The binder covered a surface made of one helix, the adjoining pair of strands and the nearby loops of a winged helix-turn-helix transcriptional regulator from Nonomuraea. It was an antibody Fv, with its long heavy CDR3 lying across the strands and its light CDR2 beside the helix. All structures and binding effects described here were computed, and none was measured.

Target sequence: MDIDPDGIRAPYLQLADTLRARIETGEFPPGRKVPSQTQLEEESGLSRNTVKKALDVLKSEGLLITAPGRGLFVTGPDNTSPT

Starting antibody: VH: QVQLVQSGAEVKKPGSSVKVSCKASGGTSGRFAFGWVRQAPGQGLEWVGSVSGYDGKANYARKFQGRVTITADKSSNIAYMELTSLRFEDTAVYYCARLWWLVDDSGTVIIIAILDVWGQGTTVTVSS VL: QSALTQPPSASGSPGQSVTISCTGTYNNIGDYNFVSWYQQHAGKVPKLMIFEVDVRQSGVPDRFSGSKSGNTASLTVSGLQAEDEADYYCSSYDDSLSTLVFGGGTKLTVL

Folding the sequences together gives this model.
Amino acid sequence: MDIDPDGIRAPYLQLADTLRARIETGEFPPGRKVPSQTQLEEESGLSRNTVKKALDVLKSEGLLITAPGRGLFVTGPDNTSPT
Amino acid sequence: QVQLVQSGAEVKKPGSSVKVSCKASGGTSGRFAFGWVRQAPGQGLEWVGSVSGYDGKANYARKFQGRVTITADKSSNIAYMELTSLRFEDTAVYYCARLWWLVDDSGTVIIIAILDVWGQGTTVTVSS
Amino acid sequence: QSALTQPPSASGSPGQSVTISCTGTYNNIGDYNFVSWYQQHAGKVPKLMIFEVDVRQSGVPDRFSGSKSGNTASLTVSGLQAEDEADYYCSSYDDSLSTLVFGGGTKLTVL
């Protein structure tokens, strides 16, 4: 995980950008389970609150959602407007 | 943008049936899951059930089990909700809404009941 | 006969904060982080505001926020504006019913 804590862009936005890119490159196709919040904390070295903020950005963009009792998944494209 | 357009208002007698349609546009055929919610006059929202356009499987709230059938035509992106043995208490606006869905590692379709796009509503009046 | 209990009304003056509660049971709000909030203006269709307890839908102002403690979820509207006057509904998955359930709704009045 390549996060610059001294950069202009906030660490949670940098994490969101990284995860978005991993989804867009097909590492996590639609419907695929992605790393948990805890795993992302370990991979990034960022705090729980910072990782949650990054995930909330992607959820609000319609890229991720939690399936109760199943984990965190890449959503289908239906609630994101592709350009 | 995804849009949901519902069929027009219905006036029905007690004991009859109604079938409401909901057409999704602005997305890819077969990639819609639909939920149905009703709202009686002056009342709150009530869940009726759902269907996936992907596998055609429906789920119904217990209150409606046995009286409701929810279907989807994946080629046309039209969902239908049919309610039978109508009572005066079934008078309501019936909304369709888009739901998220996903397929897990074992191939199971999971409906995520978050209603992010709503149809305009269909008023069903049950009157003698 | 709502599975989730909301106060029937709430009110506040412009610029203030108002919190709307949504109380369920262990089998719904307590067990899951799957609470959504919908706004419905008079004569209009509902609009999704918050999902997964505290995630804002795209286009929703950050003055709307969600939280949960135990069996109670809350919607907070800060910096209250006239346009926030509407009915608000919570929803959650309920494991014992294997279905979605709604609250009875709260009419928010801006004074």
């Amino acid at each position: 995980m390549d996060i610059d804590p001294d950069g202009i862009r906030a660490p949670y936005l940098q994490l969101a950008d990284t995860l978005r890119a991993r989804i867009e490159t097909g590492e996590f196709p639609p419907g695929r389970k992605v790393p948990s919040q805890t795993q992302l904390e370990e991979e990034s070295g960022l705090s729980r609150n910072t990782v949650k903020k990054a995930l909330d950005v992607l959820k609000s963009e319609g890229l991720l959602i939690t399936a109760p009792g199943r984990g965190l998944f890449v959503t289908g494209p239906d609630n994101t407007s592709p350009t | 943008q995804v849009q949901l357009v519902q069929s027009g208002a219905e006036v029905k007698k007690p004991g009859s049936s109604v079938k409401v349609s909901c057409k999704a546009s602005g997305g890819t055929s077969g990639r819609f899951a639909f939920g149905w919610v009703r709202q009686a006059p002056g009342q709150g929202l009530e869940w009726v059930g759902s269907v996936s356009g992907y596998d055609g499987k429906a789920n119904y709230a217990r209150k409606f089990q046995g009286r409701v059938t929810i279907t989807a035509d994946k080629s046309s992106n039209i969902a239908y909700m049919e309610l039978t043995s109508l009572r005066f208490e079934d008078t309501a606006v019936y909304y369709c809404a888009r739901l998220w869905w996903l397929v897990d590692d074992s191939g199971t379709v999971i409906i995520i009941a978050i209603l992010d796009v709503w149809g305009q509503g269909t008023t069903v009046t049950v009157s003698s | 006969q709502s599975a989730l209990t909301q106060p029937p009304s709430a009110s506040g003056s412009p610029g203030q904060s108002v919190t709307i509660s949504c109380t369920g049971t262990y089998n719904n709000i307590g067990d899951y982080n799957f609470v959504s909030w919908y706004q419905q203006h008079a004569g209009k269709v509902p609009k999704l505001m918050i999902f997964e307890v505290d995630v804002r839908q795209s286009g929703v102002p950050d003055r709307f926020s969600g939280s949960k403690s135990g069996n109670t979820a809350s919607l907070t509207v800060s910096g209250l504006q006239a346009e926030d006057e509407a009915d608000y509904y919570c929803s959650s998955y309920d494991d014992s019913l294997s279905t979605l359930v709604f609250g009875g709704g709260t009419k928010l009045t801006v004074l």

Numbering ran sequentially along each chain. Antibody residues are marked heavy or light, and unmarked residues belong to the target. Each candidate was compared with the parent sequence, the best design up to that point.

## Candidate 1

Heavy Asp104Ser/Asp105Asn came out far behind in the prediction. In CDR3, heavy Asp104 had formed a salt bridge with Arg70 and rested against Phe73, while heavy Asp105 had paired with Arg32. The candidate could not be placed reliably on the target. Removing both negative charges opposite arginines was the likely cause, though their shares were not separated.

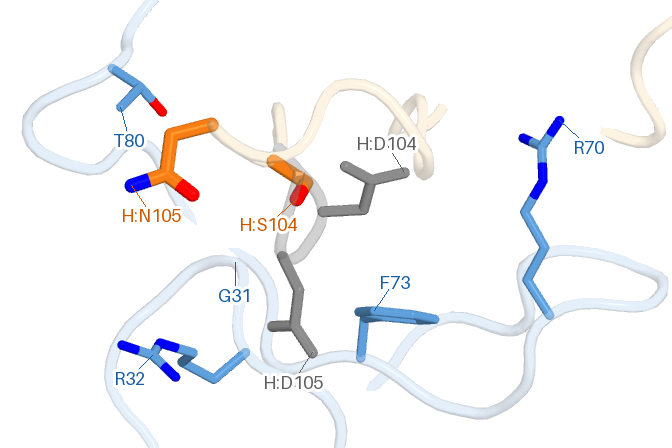
Heavy Asp104Ser/Asp105Asn near Arg32, Arg70 and Phe73, with old side chains gray, new ones orange and target residues blue. These views use one predicted model apiece and draw its polar contacts as dashes; only those that persist from model to model count as bonds in the text.

## Candidate 2

The calculation disfavored heavy Phe32Ile/Ile114Phe. Heavy Phe32 in CDR1 had only grazed Asp78, and heavy Ile114 in CDR3 had brushed Ile65. Such light contacts did not explain why no dependable binding arrangement emerged. The changes in side-chain shape may have disturbed the loops themselves.

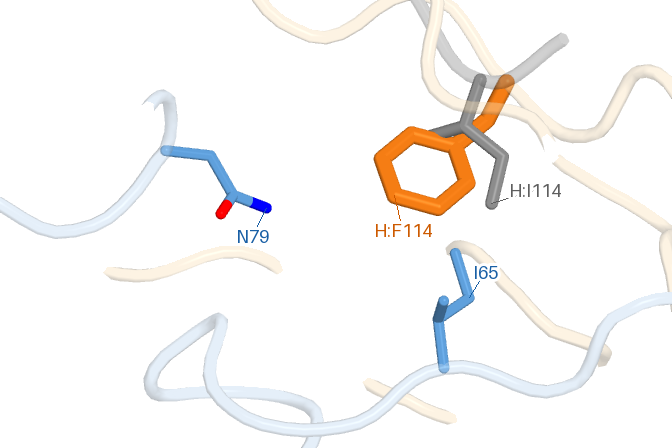
Heavy Ile114Phe near Ile65 and Asn79, overlaid on the earlier design's pose.

## Candidate 3

Heavy Arg31Lys/Ile112Ser was predicted to be severely damaging, and its position on the target was uncertain. Heavy Arg31 in CDR1 had lain against Pro77 and Asp78, and heavy Ile112 in CDR3 had covered Ile65 and Ala67. Lysine kept the charge, whereas serine put a small hydroxyl opposite nonpolar strand residues. That made serine the likelier problem, although it was not tested alone.

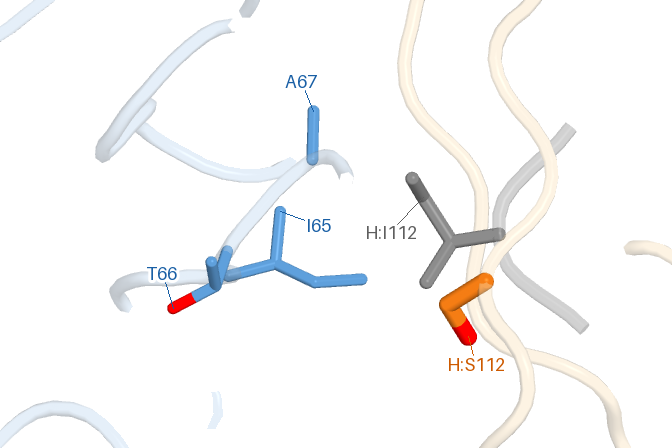
Heavy Ile112Ser beside Ile65, Thr66 and Ala67.

## Candidate 4

Heavy Trp101Ile/light Gln57Pro came out ahead in the prediction and became the parent sequence. Neither site made much contact. Heavy Trp101 had skimmed Gly76 and Asp78, and the isoleucine skimmed Asn79. Light Gln57 in CDR2 had no lasting partner, and the proline just reached Ser60.

The gains lay next door. The backbones of light Arg56 and light Ser58 formed hydrogen bonds with Ser60, and heavy Leu102 settled against Ile65. Proline restricts backbone motion and may have steadied the light loop, but neither edit was isolated.

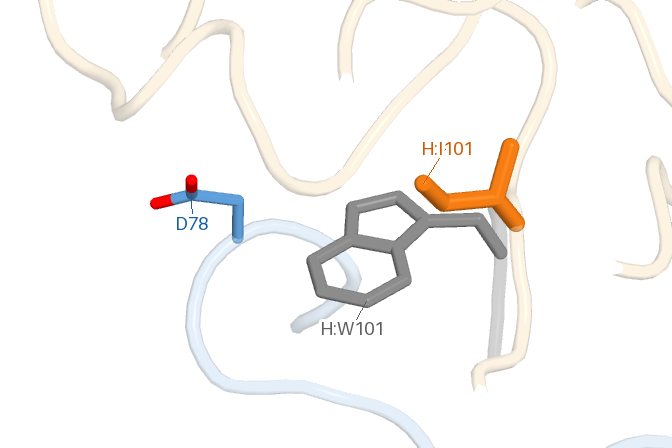
Heavy Trp101Ile near Asp78.

## Candidate 5

Heavy Leu102Lys/light Arg56Tyr was strongly disfavored by the calculation, which found no convincing complex. Heavy Leu102 had sat on Ile65 and Phe73, so lysine presumably brought a charge onto a hydrophobic patch. Light Arg56 had bonded to Ser60 through its backbone, which tyrosine could also do in principle, though the ring might have reshaped the loop.

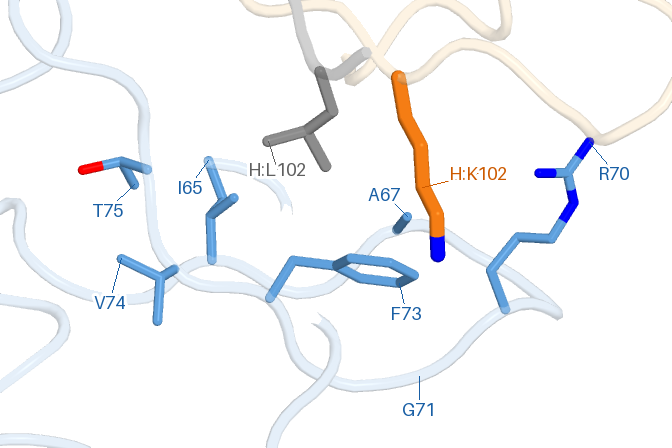
Heavy Leu102Lys near Ile65 and Phe73, overlaid on the earlier design's pose.

## Candidate 6

Heavy Trp100Met/light Pro57Gln was predicted to be tolerated, with no real change, and the parent sequence stayed. Heavy Trp100 in CDR3 had spanned Gly62, Ile65, Thr75 and Asn79, while methionine retained Ile65 and Asn79. With glutamine restored, light Ser58 lost its hydrogen bonds to Ser60, but light Phe51 gained contact with Ile65. A long, flexible nonpolar side chain apparently could stand in for the indole ring.

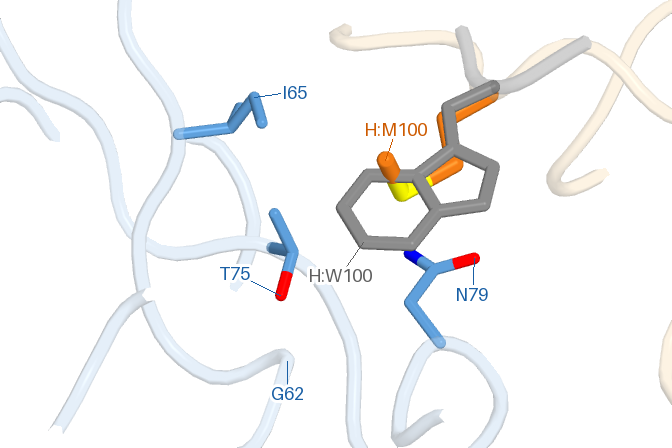
Heavy Trp100Met among Gly62, Ile65, Thr75 and Asn79.

## Candidate 7

With heavy Phe32Leu/light Phe51Thr, the design fell behind in the prediction. Light Phe51, a framework residue, had leaned on Lys59, and heavy Phe32 had faintly touched Asp78 and Asn79. Neither replacement held a contact. The antibody moved, and light Arg56 and light Ser58 lost their bonds to Ser60. Threonine was probably too small to cover the lysine's hydrocarbon stem as the ring had.

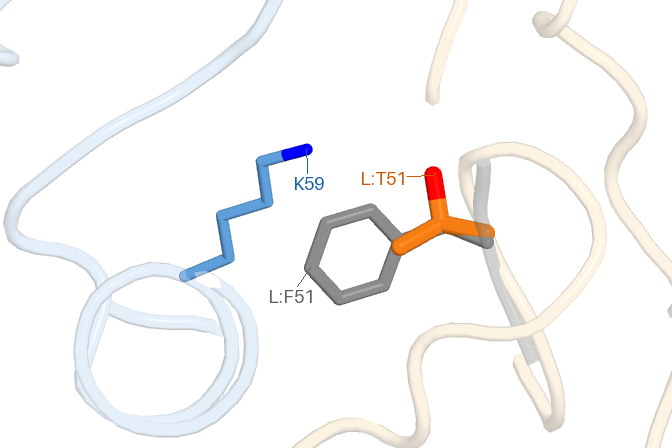
Light Phe51Thr near Lys59.

## Candidate 8

Heavy Trp100Val/light Pro57Leu was disfavored by the calculation. Valine kept only Thr75 from the broad footprint of heavy Trp100, and light Leu57 merely brushed Ser60, Glu61 and Gly62. The binder repositioned, and light Arg56 lost its bond to Ser60. Compared with methionine, valine may have lacked reach, although the accompanying edit also differed.

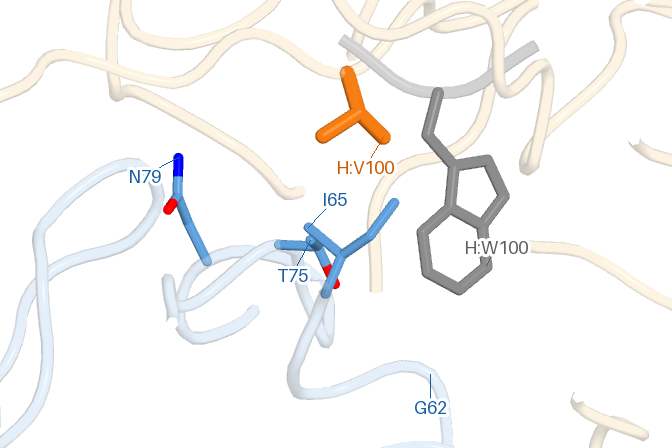
Heavy Trp100Val with Gly62, Ile65, Thr75 and Asn79.

## Candidate 9

The prediction put heavy Arg31Leu/light Glu52Leu behind the parent sequence. Light Glu52 in CDR2 had made a salt bridge with Lys59 and hydrogen bonds to the side chain and backbone of Thr66. Leucine could do neither and lay against Ile65 instead. Heavy residue 31 traded Asp78 for Pro30.

In the altered pose, the heavy chain gained contacts at Gly76 and Pro77, but heavy Trp100 and heavy Ile112 left Ile65, and heavy Asp105 parted from Arg32. Losing the glutamate's polar network seemed the most direct explanation.

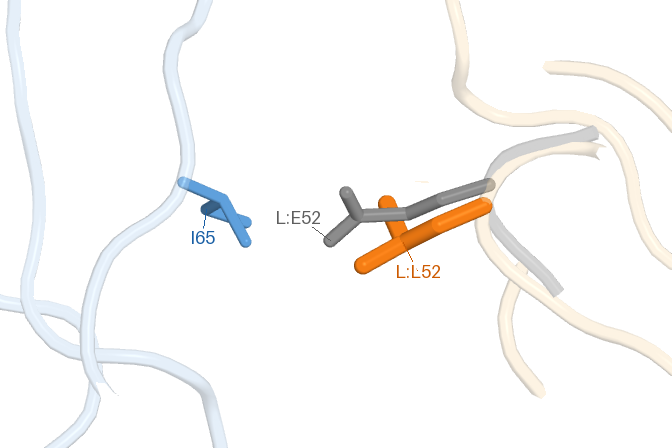
Light Glu52Leu near Ile65, with the old binder overlaid on the new pose.

## Candidate 10

Heavy Leu102Met/Ile110Leu came out level in the prediction and was not carried forward. Methionine kept Phe73 and exchanged Ile65 for Gly31 and Thr75. Heavy Leu110 rested on Arg70 as the isoleucine had. The pose changed, taking heavy Trp100 off Ile65 and breaking the salt bridge from heavy Asp105 to Arg32. Both CDR3 sites appeared to accept another nonpolar shape.

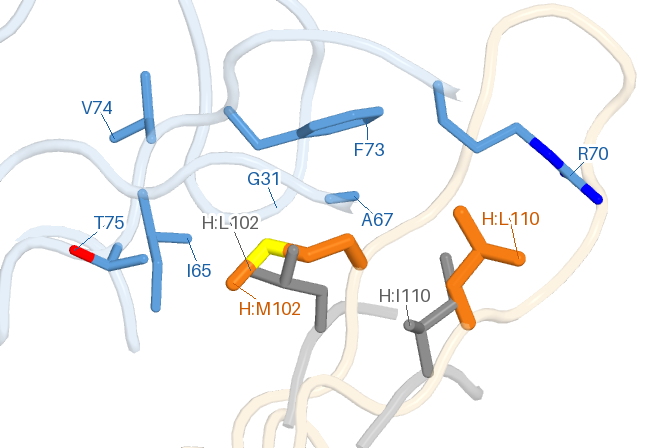
Heavy Leu102Met/Ile110Leu near Gly31, Ile65, Arg70, Phe73 and Thr75.

## Candidate 11

Light Tyr32Asp/Val55Lys was predicted to be damaging. Light Tyr32 in CDR1 had lain on Pro68, while aspartate found no stable partner. Light Val55 in CDR2 had rested on Lys59, but its replacement only grazed Asp56, perhaps repelled by the target lysine.

The antibody slid, and light Phe51 also lost Lys59. Heavy Trp100 left Thr75 and heavy Ile114 left Ile65. New heavy-chain contacts with Gly31, Arg32 and Thr80 evidently did not compensate.

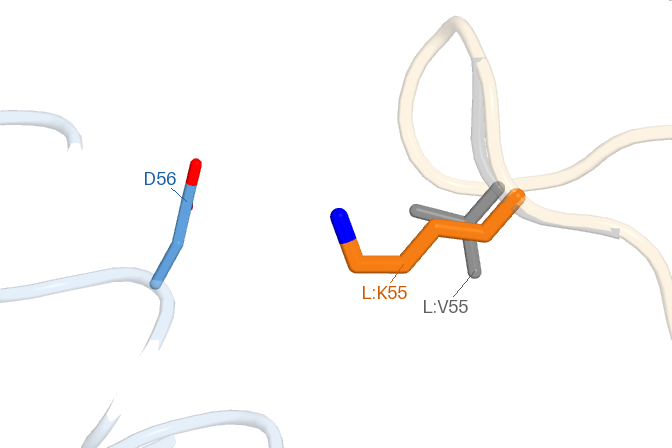
Light Val55Lys near Asp56, with the old binder overlaid on the new pose.

## Candidate 12

The calculation heavily disfavored light Phe51Trp/Pro57Thr and yielded no trustworthy pose. Light Phe51 had contacted Lys59, and light Pro57 had only skimmed Ser60. Since proline had been dispensable in candidate 6, crowding by the larger tryptophan was plausible, though threonine could also have contributed.

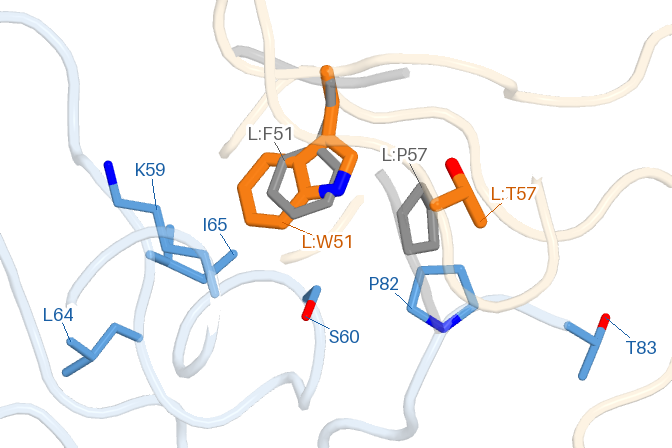
Light Phe51Trp/Pro57Thr near Lys59, Ser60, Leu64 and Ile65.

## Candidate 13

Heavy Leu102Val/light Tyr32Asp was predicted to be advantageous, and both edits entered the parent sequence. Valine held Phe73 but gave up Ile65, and light residue 32 again lost Pro68. As the binder resettled, light Phe34 gained Thr66, while heavy Asp105 lost its salt bridge with Arg32 and light Ser58 lost one of its links to Ser60.

These contacts did not readily explain the gain. The result did suggest that light Val55Lys, rather than the shared aspartate, had been the liability in candidate 11.

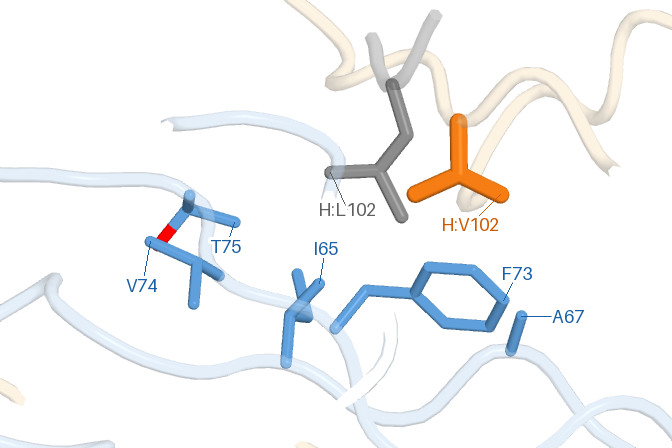
Heavy Leu102Val near Ile65, Ala67 and Phe73.

## Candidate 14

Heavy Ile112Val/light Ser58Arg made no appreciable difference to the prediction, so the parent sequence was kept. Valine still covered Ile65 and Ala67, preserving the nonpolar character that serine had removed. Light Arg58 retained the backbone-to-backbone hydrogen bond with Ser60, which needs no particular side chain. Heavy Trp100 picked up Asn79.

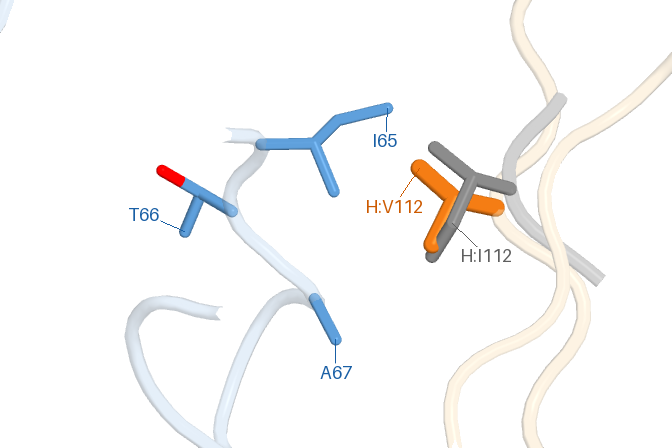
Heavy Ile112Val beside Ile65, Thr66 and Ala67.

## Candidate 15

The calculation favored heavy Ser106Asp/light Val55Ile, and both edits were kept. Heavy Ser106 in CDR3 had made no persistent contact, whereas aspartate formed a salt bridge with Arg70. Light Ile55 extended the valine's contact from Lys59 to Asp56 and Ser60. Added charge pairing and fuller coverage of the helix could each have helped.

Heavy Arg98 also gained a salt bridge with Asp78, heavy Val102 met Gly31, and heavy Val103 bonded to its backbone. Heavy Trp100 left Ile65. Light Asp54 lost both its salt bridge with Lys52 and its unfavorable proximity to Asp56.

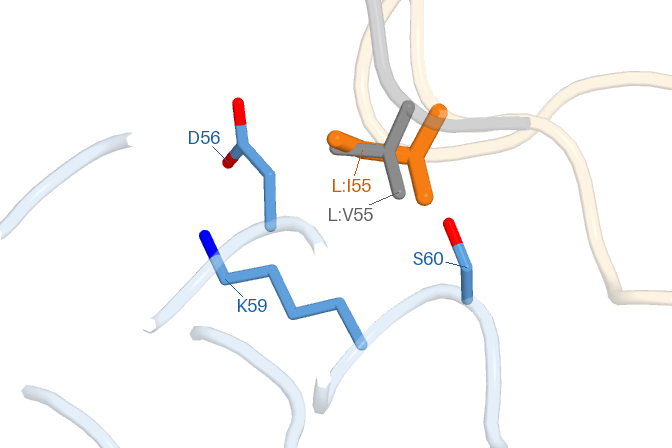
Light Val55Ile against Asp56, Lys59 and Ser60.

## The resulting design

Candidate 15 was the best overall, far ahead of the starting antibody in the prediction and with a confidently modelled interface. It carried heavy Trp101Ile/Leu102Val/Ser106Asp and light Tyr32Asp/Val55Ile/Gln57Pro.

Final antibody: VH: QVQLVQSGAEVKKPGSSVKVSCKASGGTSGRFAFGWVRQAPGQGLEWVGSVSGYDGKANYARKFQGRVTITADKSSNIAYMELTSLRFEDTAVYYCARLWIVVDDDGTVIIIAILDVWGQGTTVTVSS VL: QSALTQPPSASGSPGQSVTISCTGTYNNIGDDNFVSWYQQHAGKVPKLMIFEVDIRPSGVPDRFSGSKSGNTASLTVSGLQAEDEADYYCSSYDDSLSTLVFGGGTKLTVL

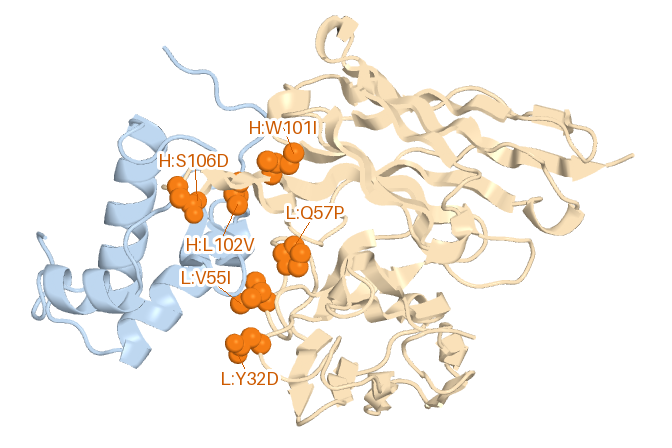
The final complex, with the target pale blue, the binder pale orange and side chains that differ from the start as orange spheres.

## What the predictions favored

Because edits came in pairs, preferences at single positions remained inferences. On the strands, the predictions favored nonpolar side chains: valine at heavy 102 against Phe73, isoleucine or valine at heavy 112 over Ile65 and Ala67, and isoleucine or leucine at heavy 110 along Arg70. Beside Thr75, heavy 100 suited a large residue, with tryptophan retained and methionine tolerated.

Acidic residues were favored opposite the basic ones. Heavy Asp104 paired with Lys33 and Arg70, heavy Asp106 with Arg70, and light Glu52 with Lys59 while also bonding to Thr66. Heavy Arg98 supplied the opposite charge for Asp78, whereas the salt bridge to Arg32 appeared dispensable. At the helix, the predictions favored phenylalanine at light 51 and isoleucine at light 55 around Lys59, with the light CDR2 backbone bonded to Ser60.

The changes to avoid were those found in disfavored candidates: neutralizing heavy Asp104 or light Glu52, putting lysine at heavy 102 or light 55, placing serine at heavy 112, shrinking heavy Trp100 to valine, replacing heavy Phe32, and making light Phe51 either much smaller or larger.